Reading side-chain changes at an antibody interface with a CSD domain-containing protein

The target is a CSD domain-containing protein from Actinomycetota, possibly a single domain of it: MGPGRTSRRSGAVAAFDDGSGLGEVVDEAGDRWPFHCTAVADGSRTIAAGTAVAFTLVPGRAGRWEAADLRPA

The starting binder is an antibody Fv with heavy and light variable domains: VH: EVQLVESGGALVQPGRSLRLSCAASGFTLSSYFMHWVRQAPGKGLEWVSGIFGNGNVTGYADSVKGRFTISRDNAKNSLYLQVNSLRAEDTALYYCVKGNPVKTDSGFIQDIMEYWGQGTLVTVSS VL: DIVMTQFPLSLPVTPGEPASISCRSSQSLLSIIGFNYLDWYLQKPGQSPQLLIYLASNRASGVPDRFSGSGSGTDFTLKISRVEAEDVGVYYCMQYSKWYTFGQGTRLEIK

Folding the sequences together gives this model.
Amino acid sequence: MGPGRTSRRSGAVAAFDDGSGLGEVVDEAGDRWPFHCTAVADGSRTIAAGTAVAFTLVPGRAGRWEAADLRPA
Amino acid sequence: EVQLVESGGALVQPGRSLRLSCAASGFTLSSYFMHWVRQAPGKGLEWVSGIFGNGNVTGYADSVKGRFTISRDNAKNSLYLQVNSLRAEDTALYYCVKGNPVKTDSGFIQDIMEYWGQGTLVTVSS
Amino acid sequence: DIVMTQFPLSLPVTPGEPASISCRSSQSLLSIIGFNYLDWYLQKPGQSPQLLIYLASNRASGVPDRFSGSGSGTDFTLKISRVEAEDVGVYYCMQYSKWYTFGQGTRLEIK
Repeated sequence: MGPGRTSRRSGAVAAFDDGSGLGEVVDEAGDRWPFHCTAVADGSRTIAAGTAVAFTLVPGRAGRWEAADLRPA
Repeated sequence: EVQLVESGGALVQPGRSLRLSCAASGFTLSSYFMHWVRQAPGKGLEWVSGIFGNGNVTGYADSVKGRFTISRDNAKNSLYLQVNSLRAEDTALYYCVKGNPVKTDSGFIQDIMEYWGQGTLVTVSS
Repeated sequence: DIVMTQFPLSLPVTPGEPASISCRSSQSLLSIIGFNYLDWYLQKPGQSPQLLIYLASNRASGVPDRFSGSGSGTDFTLKISRVEAEDVGVYYCMQYSKWYTFGQGTRLEIK
């Protein structure tokens, strides 16, 4: 982790699908960010909708940002 | 059963403040996305504010940002909206709204605004 | 900010005939995961709003199959295949791609 990296954001899991492993978080600005279940920091690959999280943004597929390092807050 | 009972609406002069309350029953309020949505008399719906997660994320419409504050009290299972510096355009019926996760036909789970209270009326008039 | 525009604003309908309501957003509501963040609500006279359609095309629980939603990106449509008297009210679309914004509403009336 180096200087100038994306700061951690507060958010809430707005949606998550165990089958596809895809989810979304809503952040404090009302933006929605996709995440893959592998971004869940405890390695469980699952997280309930409604969970308060802290996360960072990283470059994702197709040139879109995605949420990474999701930790329950 | 889910119940949402709003209170605290009143007739007030511009510049005054009110605290709107929503008493929830039939569910644990802190487990769900919760919202305030308002409707001016004879007009359409306007989302005002939401509280998400354990309260770590709150959102506001631009029209109320800086004047309104959403909060909740888990011990009382209640949602609040502190409405400050009221203006004539804030005159509306204010609904408390509960989010609910639902499953699409494809199995995707998405939170939606499913349960609405009956509203509490705020009238701002000089 | 995302602006939601509905048309028509007033829709008189003969019972038994179809109805169609349009909603346009100023920005695409299509998520990278393939869902459109667009819901439809009905507010019947004297009642609180009720959800009809979520994610553009999914009927909410208990909603009759004569209601259907379609569209993607910026253009969305709610259709009622055969209007009944109980369908009278104001229909709202709502985006939730960034916070929440309702359209101005479409009043459906029996003529």

The site lies mostly on the target's strands. The heavy chain covers a patch of small target residues, including G11, A12, A14, G50 and A52, while its CDR-H3 loop forms backbone hydrogen bonds with target A14 and F16. The light chain meets a more charged area around target E24, D31 and R32.

Binder residues are labelled heavy or light, and numbering runs sequentially along each chain. Nothing here is measured: structures and binding effects alike are computational predictions. Each variant is made from, and compared with, the best design so far.

Problem. Would you expect heavy G53F, in CDR-H2, to destabilise the complex?

Solution. Yes, the complex is predicted to be greatly destabilised, so glycine stays. Heavy G53 grazes target A12, G50 and A52, whereas the variant cannot be placed reliably. There is probably too little room for a ring.

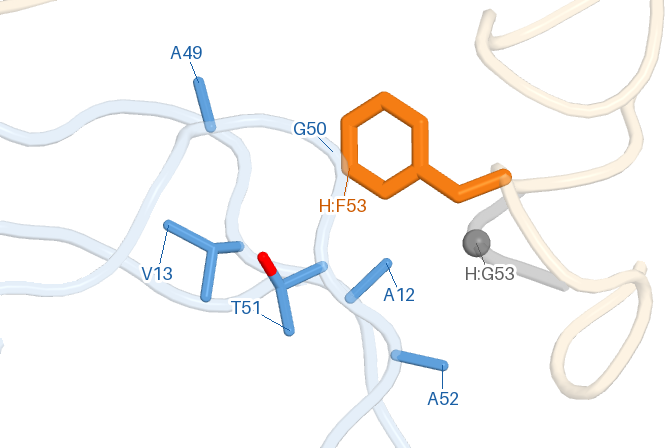
Heavy G53F is laid onto the earlier design's pose near target A12, G50 and A52, with the old side chain gray, the new one orange and target residues blue. Each close-up shows one of several predicted models, with close polar atoms joined by dashes; the text counts only contacts that most of the models share.

Problem. Does heavy P101F, in CDR-H3, reduce affinity for the target?

Solution. No, predicted affinity rises greatly, and the change is carried forward. Proline makes no lasting contact, but phenylalanine lies against target A14, A49 and G50, and heavy D111 gains a salt bridge with target R32. The small residues plausibly offer a shallow surface that a flat ring covers well.

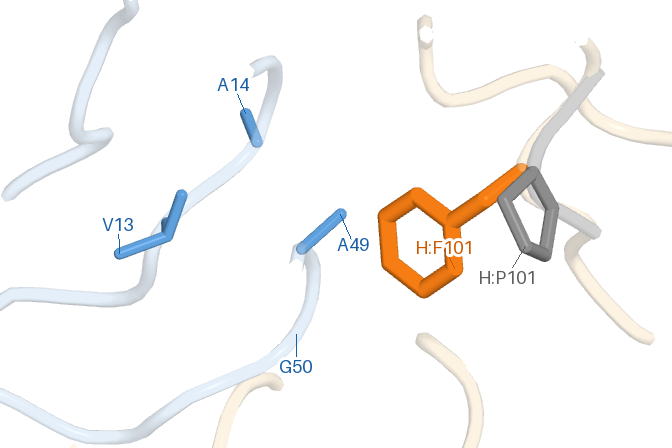
Heavy P101F is shown with target V13, A14, A49 and G50.

Problem. Should you expect heavy F33D, in CDR-H1, to leave binding intact or change it?

Solution. Predicted binding changes, much for the worse, so phenylalanine stays. Its ring rests on target A12, A14 and V26; with aspartate, no dependable arrangement emerges. A charge is probably costly to bury against these nonpolar side chains.

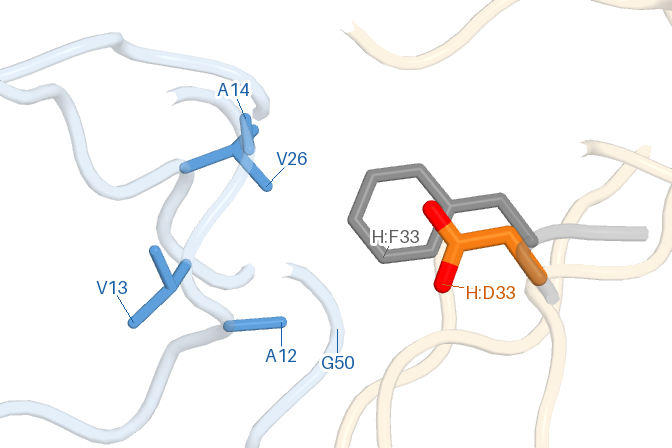
Heavy F33D is shown with target A12, A14 and V26.

Problem. Would you keep or drop the CDR-H2 variant heavy V57L?

Solution. Drop it; modelled binding suffers. Valine touches target S10, G11 and E28, while leucine trades S10 for V26 and D27. Heavy N56 loses its hydrogen bond to target G11, and heavy N54 switches its bonding from target A73 to G50 and A52. The longer side chain may displace the loop.

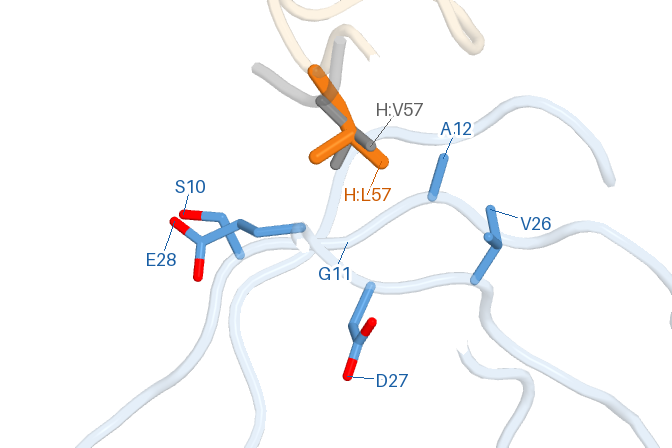
Heavy V57L is shown with target S10, G11, V26, D27 and E28.

Problem. Would you expect light I32L, in CDR-L1, to destabilise the complex?

Solution. No, computed stability stays about the same, and isoleucine remains. Both isomers lean on target P34 and R64, suggesting that the exact branching matters little here.

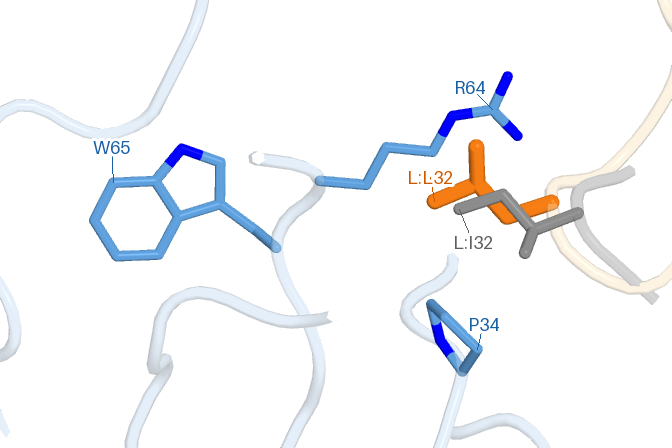
Light I32L is shown with target P34, R64 and W65.

Problem. Does heavy F101L, in CDR-H3, reduce affinity?

Solution. Yes, predicted affinity falls sharply, so phenylalanine stays. Leucine keeps the contact with target A49 but misses A14 and G50. Heavy N56 also lets go of target G11 and A52, and the heavy D111 salt bridge disappears. Hydrophobicity alone seems insufficient without the ring's breadth.

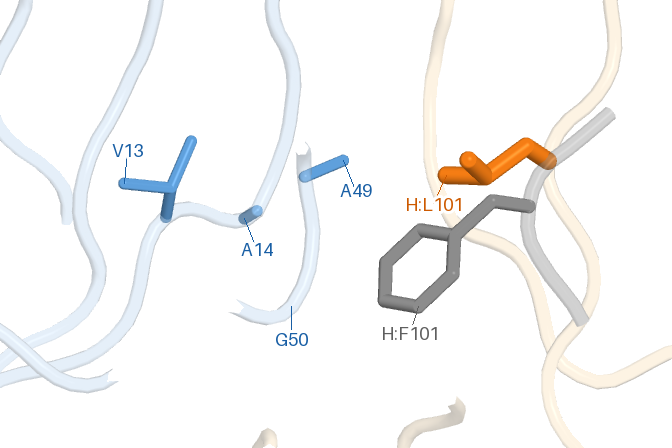
Heavy F101L is shown with target A14, A49 and G50.

Problem. Should you expect heavy N56S, in CDR-H2, to leave binding intact or change it?

Solution. The prediction is a large change for the worse, and asparagine is retained. It hydrogen-bonds to the backbone of target G11 and sits against A52, whereas serine only brushes target E28 and A52. Serine is presumably too short to make the same bond.

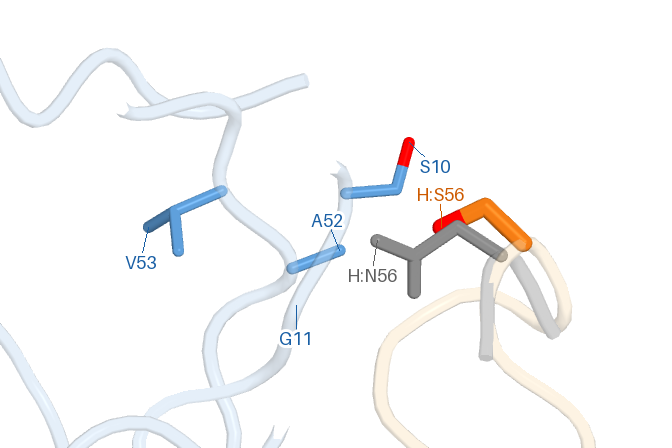
Heavy N56S is shown with target S10, G11 and A52.

Problem. Would you keep or drop the CDR-H2 variant heavy N54S?

Solution. Drop it; predicted binding suffers badly. Asparagine rests on target A52 and bonds to the A73 backbone. Serine bonds instead to the backbones of target G50 and A52, while heavy N56 loses its hold on target G11 and A52. The new hydrogen bonds apparently cannot repay the disturbance to the loop.

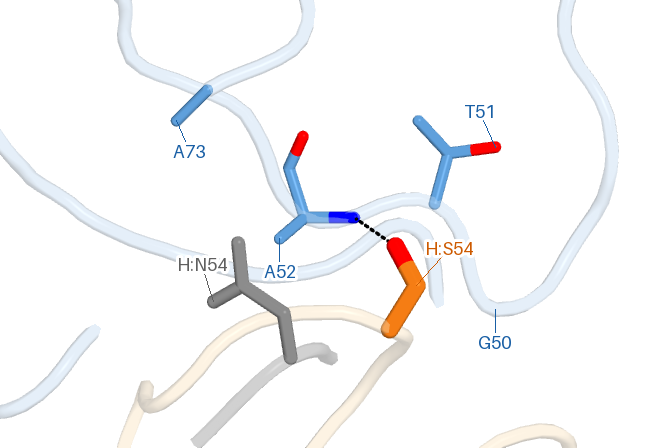
Heavy N54S is shown with target G50, A52 and A73.

Problem. Would you expect heavy N56D, in CDR-H2, to destabilise the complex?

Solution. Yes, the modelled complex is less stable, so asparagine stays. Aspartate gives up target G11 and A52 and merely skims E28. Heavy N54 shifts its bonding from target A73 to G50 and A52, and light I32 picks up target R61. Aspartate matches asparagine's size but lacks its hydrogen-bond donor, so, taken with serine, it suggests that this position needs both reach and a donor.

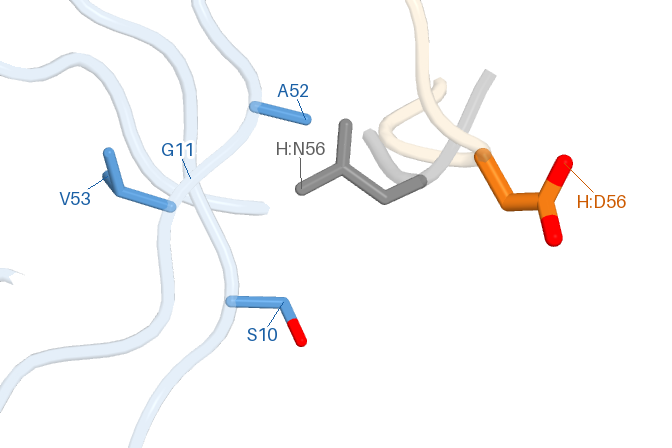
Heavy N56D is shown with target S10, G11 and A52.

Problem. Does heavy F33Y, in CDR-H1, reduce affinity?

Solution. Yes, computed affinity decreases, and the change is set aside. Tyrosine keeps target A12, touches G50 and bonds to the V13 backbone, but leaves A14 and V26. Target A14 also loses its contact with heavy F101 and its backbone bond with heavy D111, while heavy V57 leaves target S10. Accommodating the hydroxyl may pull the ring out of its nonpolar seat.

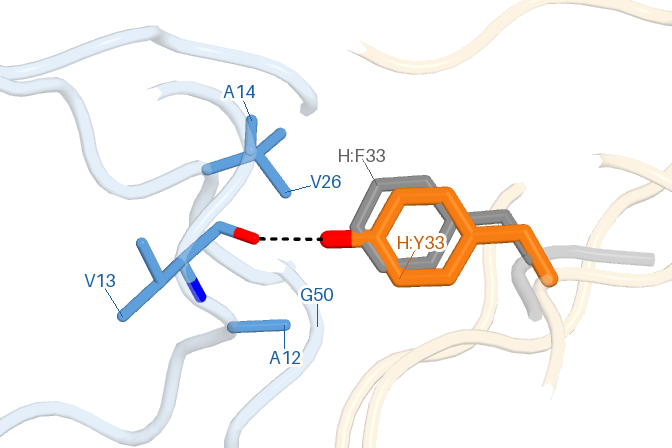
Heavy F33Y is shown with target A12, V13, A14, V26 and G50.

Problem. Should you expect light I33H, in CDR-L1, to leave binding intact or change it?

Solution. Predicted binding is left essentially intact, and isoleucine remains. Both residues lie against target L22 and E24. Histidine adds a hydrogen bond to the target G23 backbone, and heavy F108 reaches target L22. The cost of taking a polar ring out of water may offset these gains.

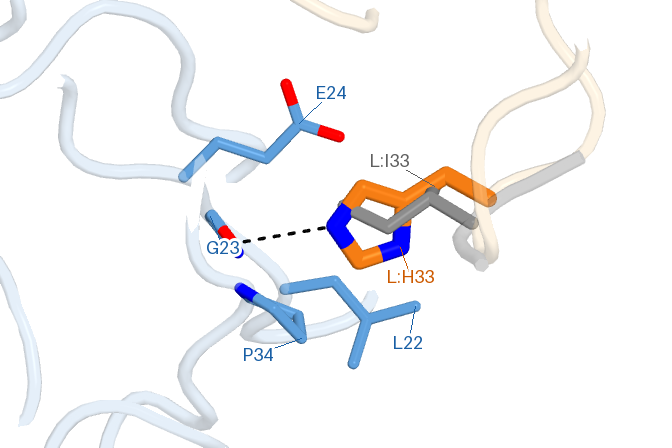
Light I33H is shown with target L22, G23 and E24.

Problem. Would you keep or drop the CDR-H3 variant heavy G107T?

Solution. Either would do; modelled binding hardly shifts, and glycine stays. Threonine turns a glancing contact with target D17 into a hydrogen bond. However, heavy V57 leaves target S10, heavy F101 leaves target A14, and heavy D111 loses its salt bridge with target R32. Gain and losses may roughly cancel.

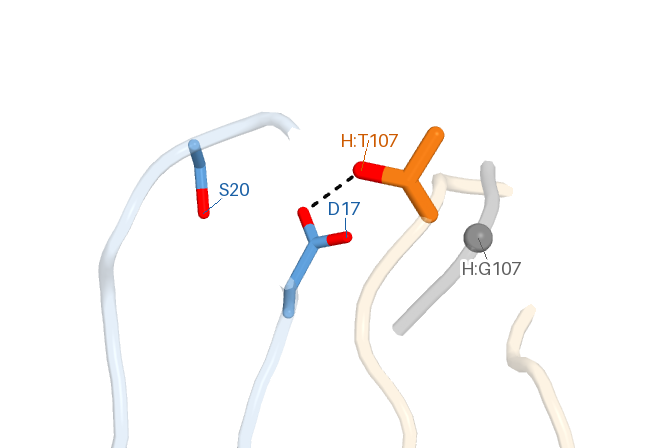
Heavy G107T is shown with target D17 and S20.

Problem. Would you expect heavy F33W, in CDR-H1, to destabilise the complex?

Solution. Yes, predicted stability drops, so phenylalanine stays. Of target A12, A14 and V26, tryptophan retains only V26. Heavy N54 also loses target A52 and A73, and heavy V57 loses target S10. The larger ring probably fits poorly and nudges CDR-H2 away.

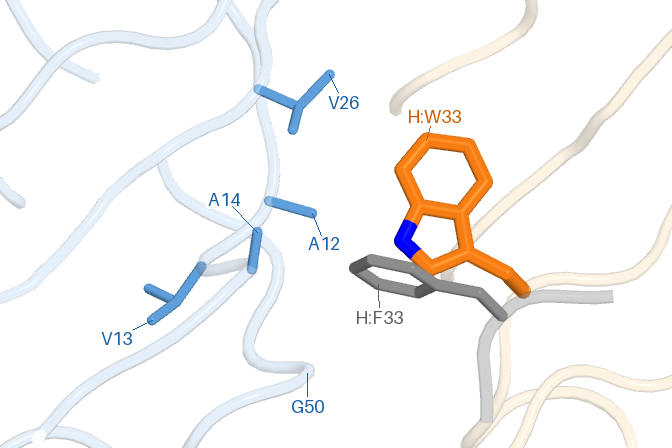
Heavy F33W is shown with target A12, A14 and V26.

Problem. Does heavy Q110L, in CDR-H3, reduce affinity?

Solution. No, predicted affinity increases, and the change is carried forward alongside heavy P101F. Glutamine only skims target A14, A15 and R32, whereas leucine settles on A15. Heavy F108 moves from target A15 onto F16 and L22. Better nonpolar packing appears to outweigh the loss of the heavy F101 contact with target A14 and the heavy D111 salt bridge.

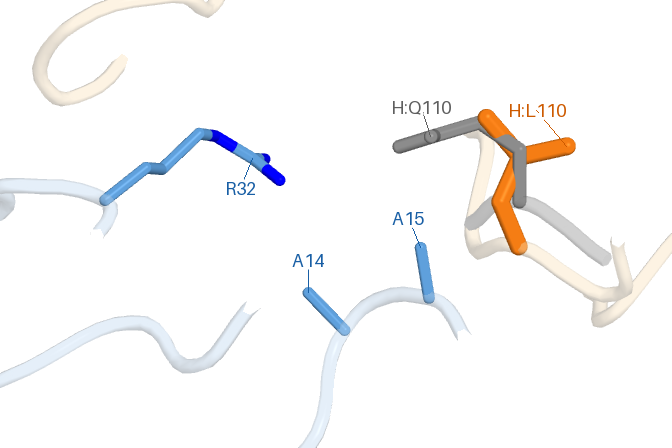
Heavy Q110L is shown with target A14, A15 and R32.

Problem. Should you expect heavy I109F, in CDR-H3, to leave binding intact or change it?

Solution. Computed binding is left much as it was, and isoleucine remains. Either residue makes a backbone hydrogen bond with target F16, and in the variant heavy F108 regains target A15. A position that binds through its main chain plausibly depends little on which of these side chains it carries.

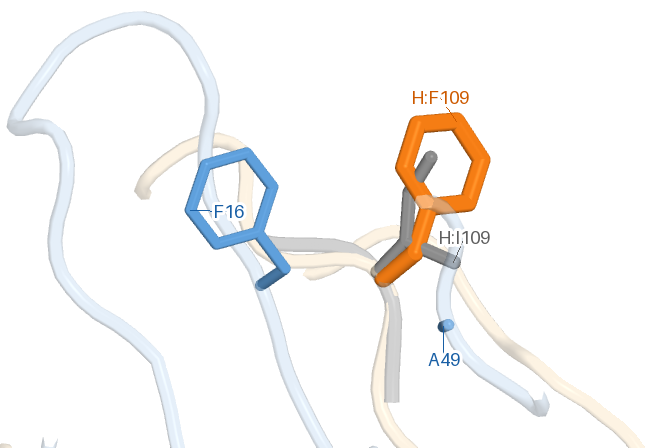
Heavy I109F is shown with target F16 and A49.

Problem. Would you keep or drop the CDR-H2 variant heavy F52Y?

Solution. Either way, predicted binding is about the same, and phenylalanine stays. It grazes target A12, while tyrosine grazes A12 and V26. Neither ring seems engaged closely enough for the hydroxyl to matter.

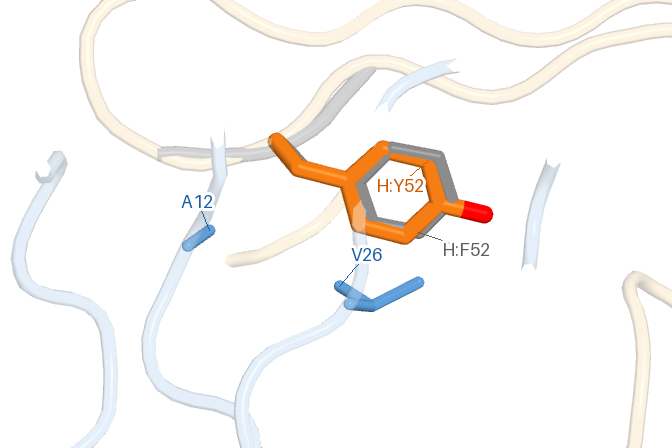
Heavy F52Y is shown with target A12 and V26.

Problem. Would you expect heavy F101M, in CDR-H3, to destabilise the complex?

Solution. Yes, the complex is predicted to be less stable, so phenylalanine stays. Methionine holds target A49 but not G50, which heavy F33 also loses. Heavy N54 trades its packing on target A52 and its bond to A73 for bonds to the G50 and A52 backbones. Like leucine, methionine seems unable to replace a flat aromatic face.

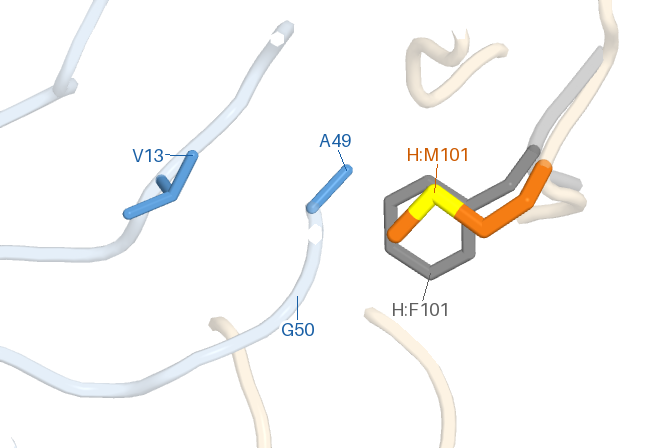
Heavy F101M is shown with target V13, A49 and G50.

The best design overall is heavy P101F/Q110L, with the light chain unchanged. It is predicted to bind far better than the start, and its interface is modelled with confidence.

Its sequence is: VH: EVQLVESGGALVQPGRSLRLSCAASGFTLSSYFMHWVRQAPGKGLEWVSGIFGNGNVTGYADSVKGRFTISRDNAKNSLYLQVNSLRAEDTALYYCVKGNFVKTDSGFILDIMEYWGQGTLVTVSS VL: DIVMTQFPLSLPVTPGEPASISCRSSQSLLSIIGFNYLDWYLQKPGQSPQLLIYLASNRASGVPDRFSGSGSGTDFTLKISRVEAEDVGVYYCMQYSKWYTFGQGTRLEIK

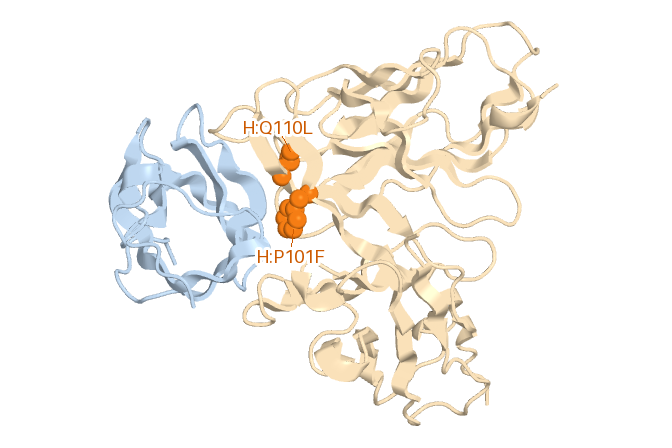
The whole final complex is shown with the target pale blue, the binder pale orange and the heavy P101F/Q110L side chains as orange spheres.

Against this target, the predictions favor well-fitted nonpolar side chains over the alanine- and glycine-rich surface. That means phenylalanine at heavy 33 on target A12, A14 and G50, phenylalanine at heavy 101 on target A49 and G50, and leucine at heavy 110 on target A15. In CDR-H2 they favor glycine at heavy 53, compact valine at heavy 57, and asparagines at heavy 54 and 56 that reach the backbones of target A73 and G11.

The favored design also keeps heavy F108 against target F16, D17 and L22, and the backbone bonds from heavy I109 and D111 to target F16 and A14. Light Y37, Y96, K98 and W99 make polar contacts with target E24, R32, D31 and A29 respectively, although no variant tests their worth. Light 32 and 33 and heavy 52, 107 and 109 each tolerate the replacement tried, without clear gain.

The predictions disfavor a negative charge or a larger ring at heavy 33, a bulky residue at heavy 53, loss of the ring at heavy 101, and changes that break the bond from heavy N56 to target G11. They give little reward for simply adding a hydrogen bond, so judge each new contact together with what its neighbours give up.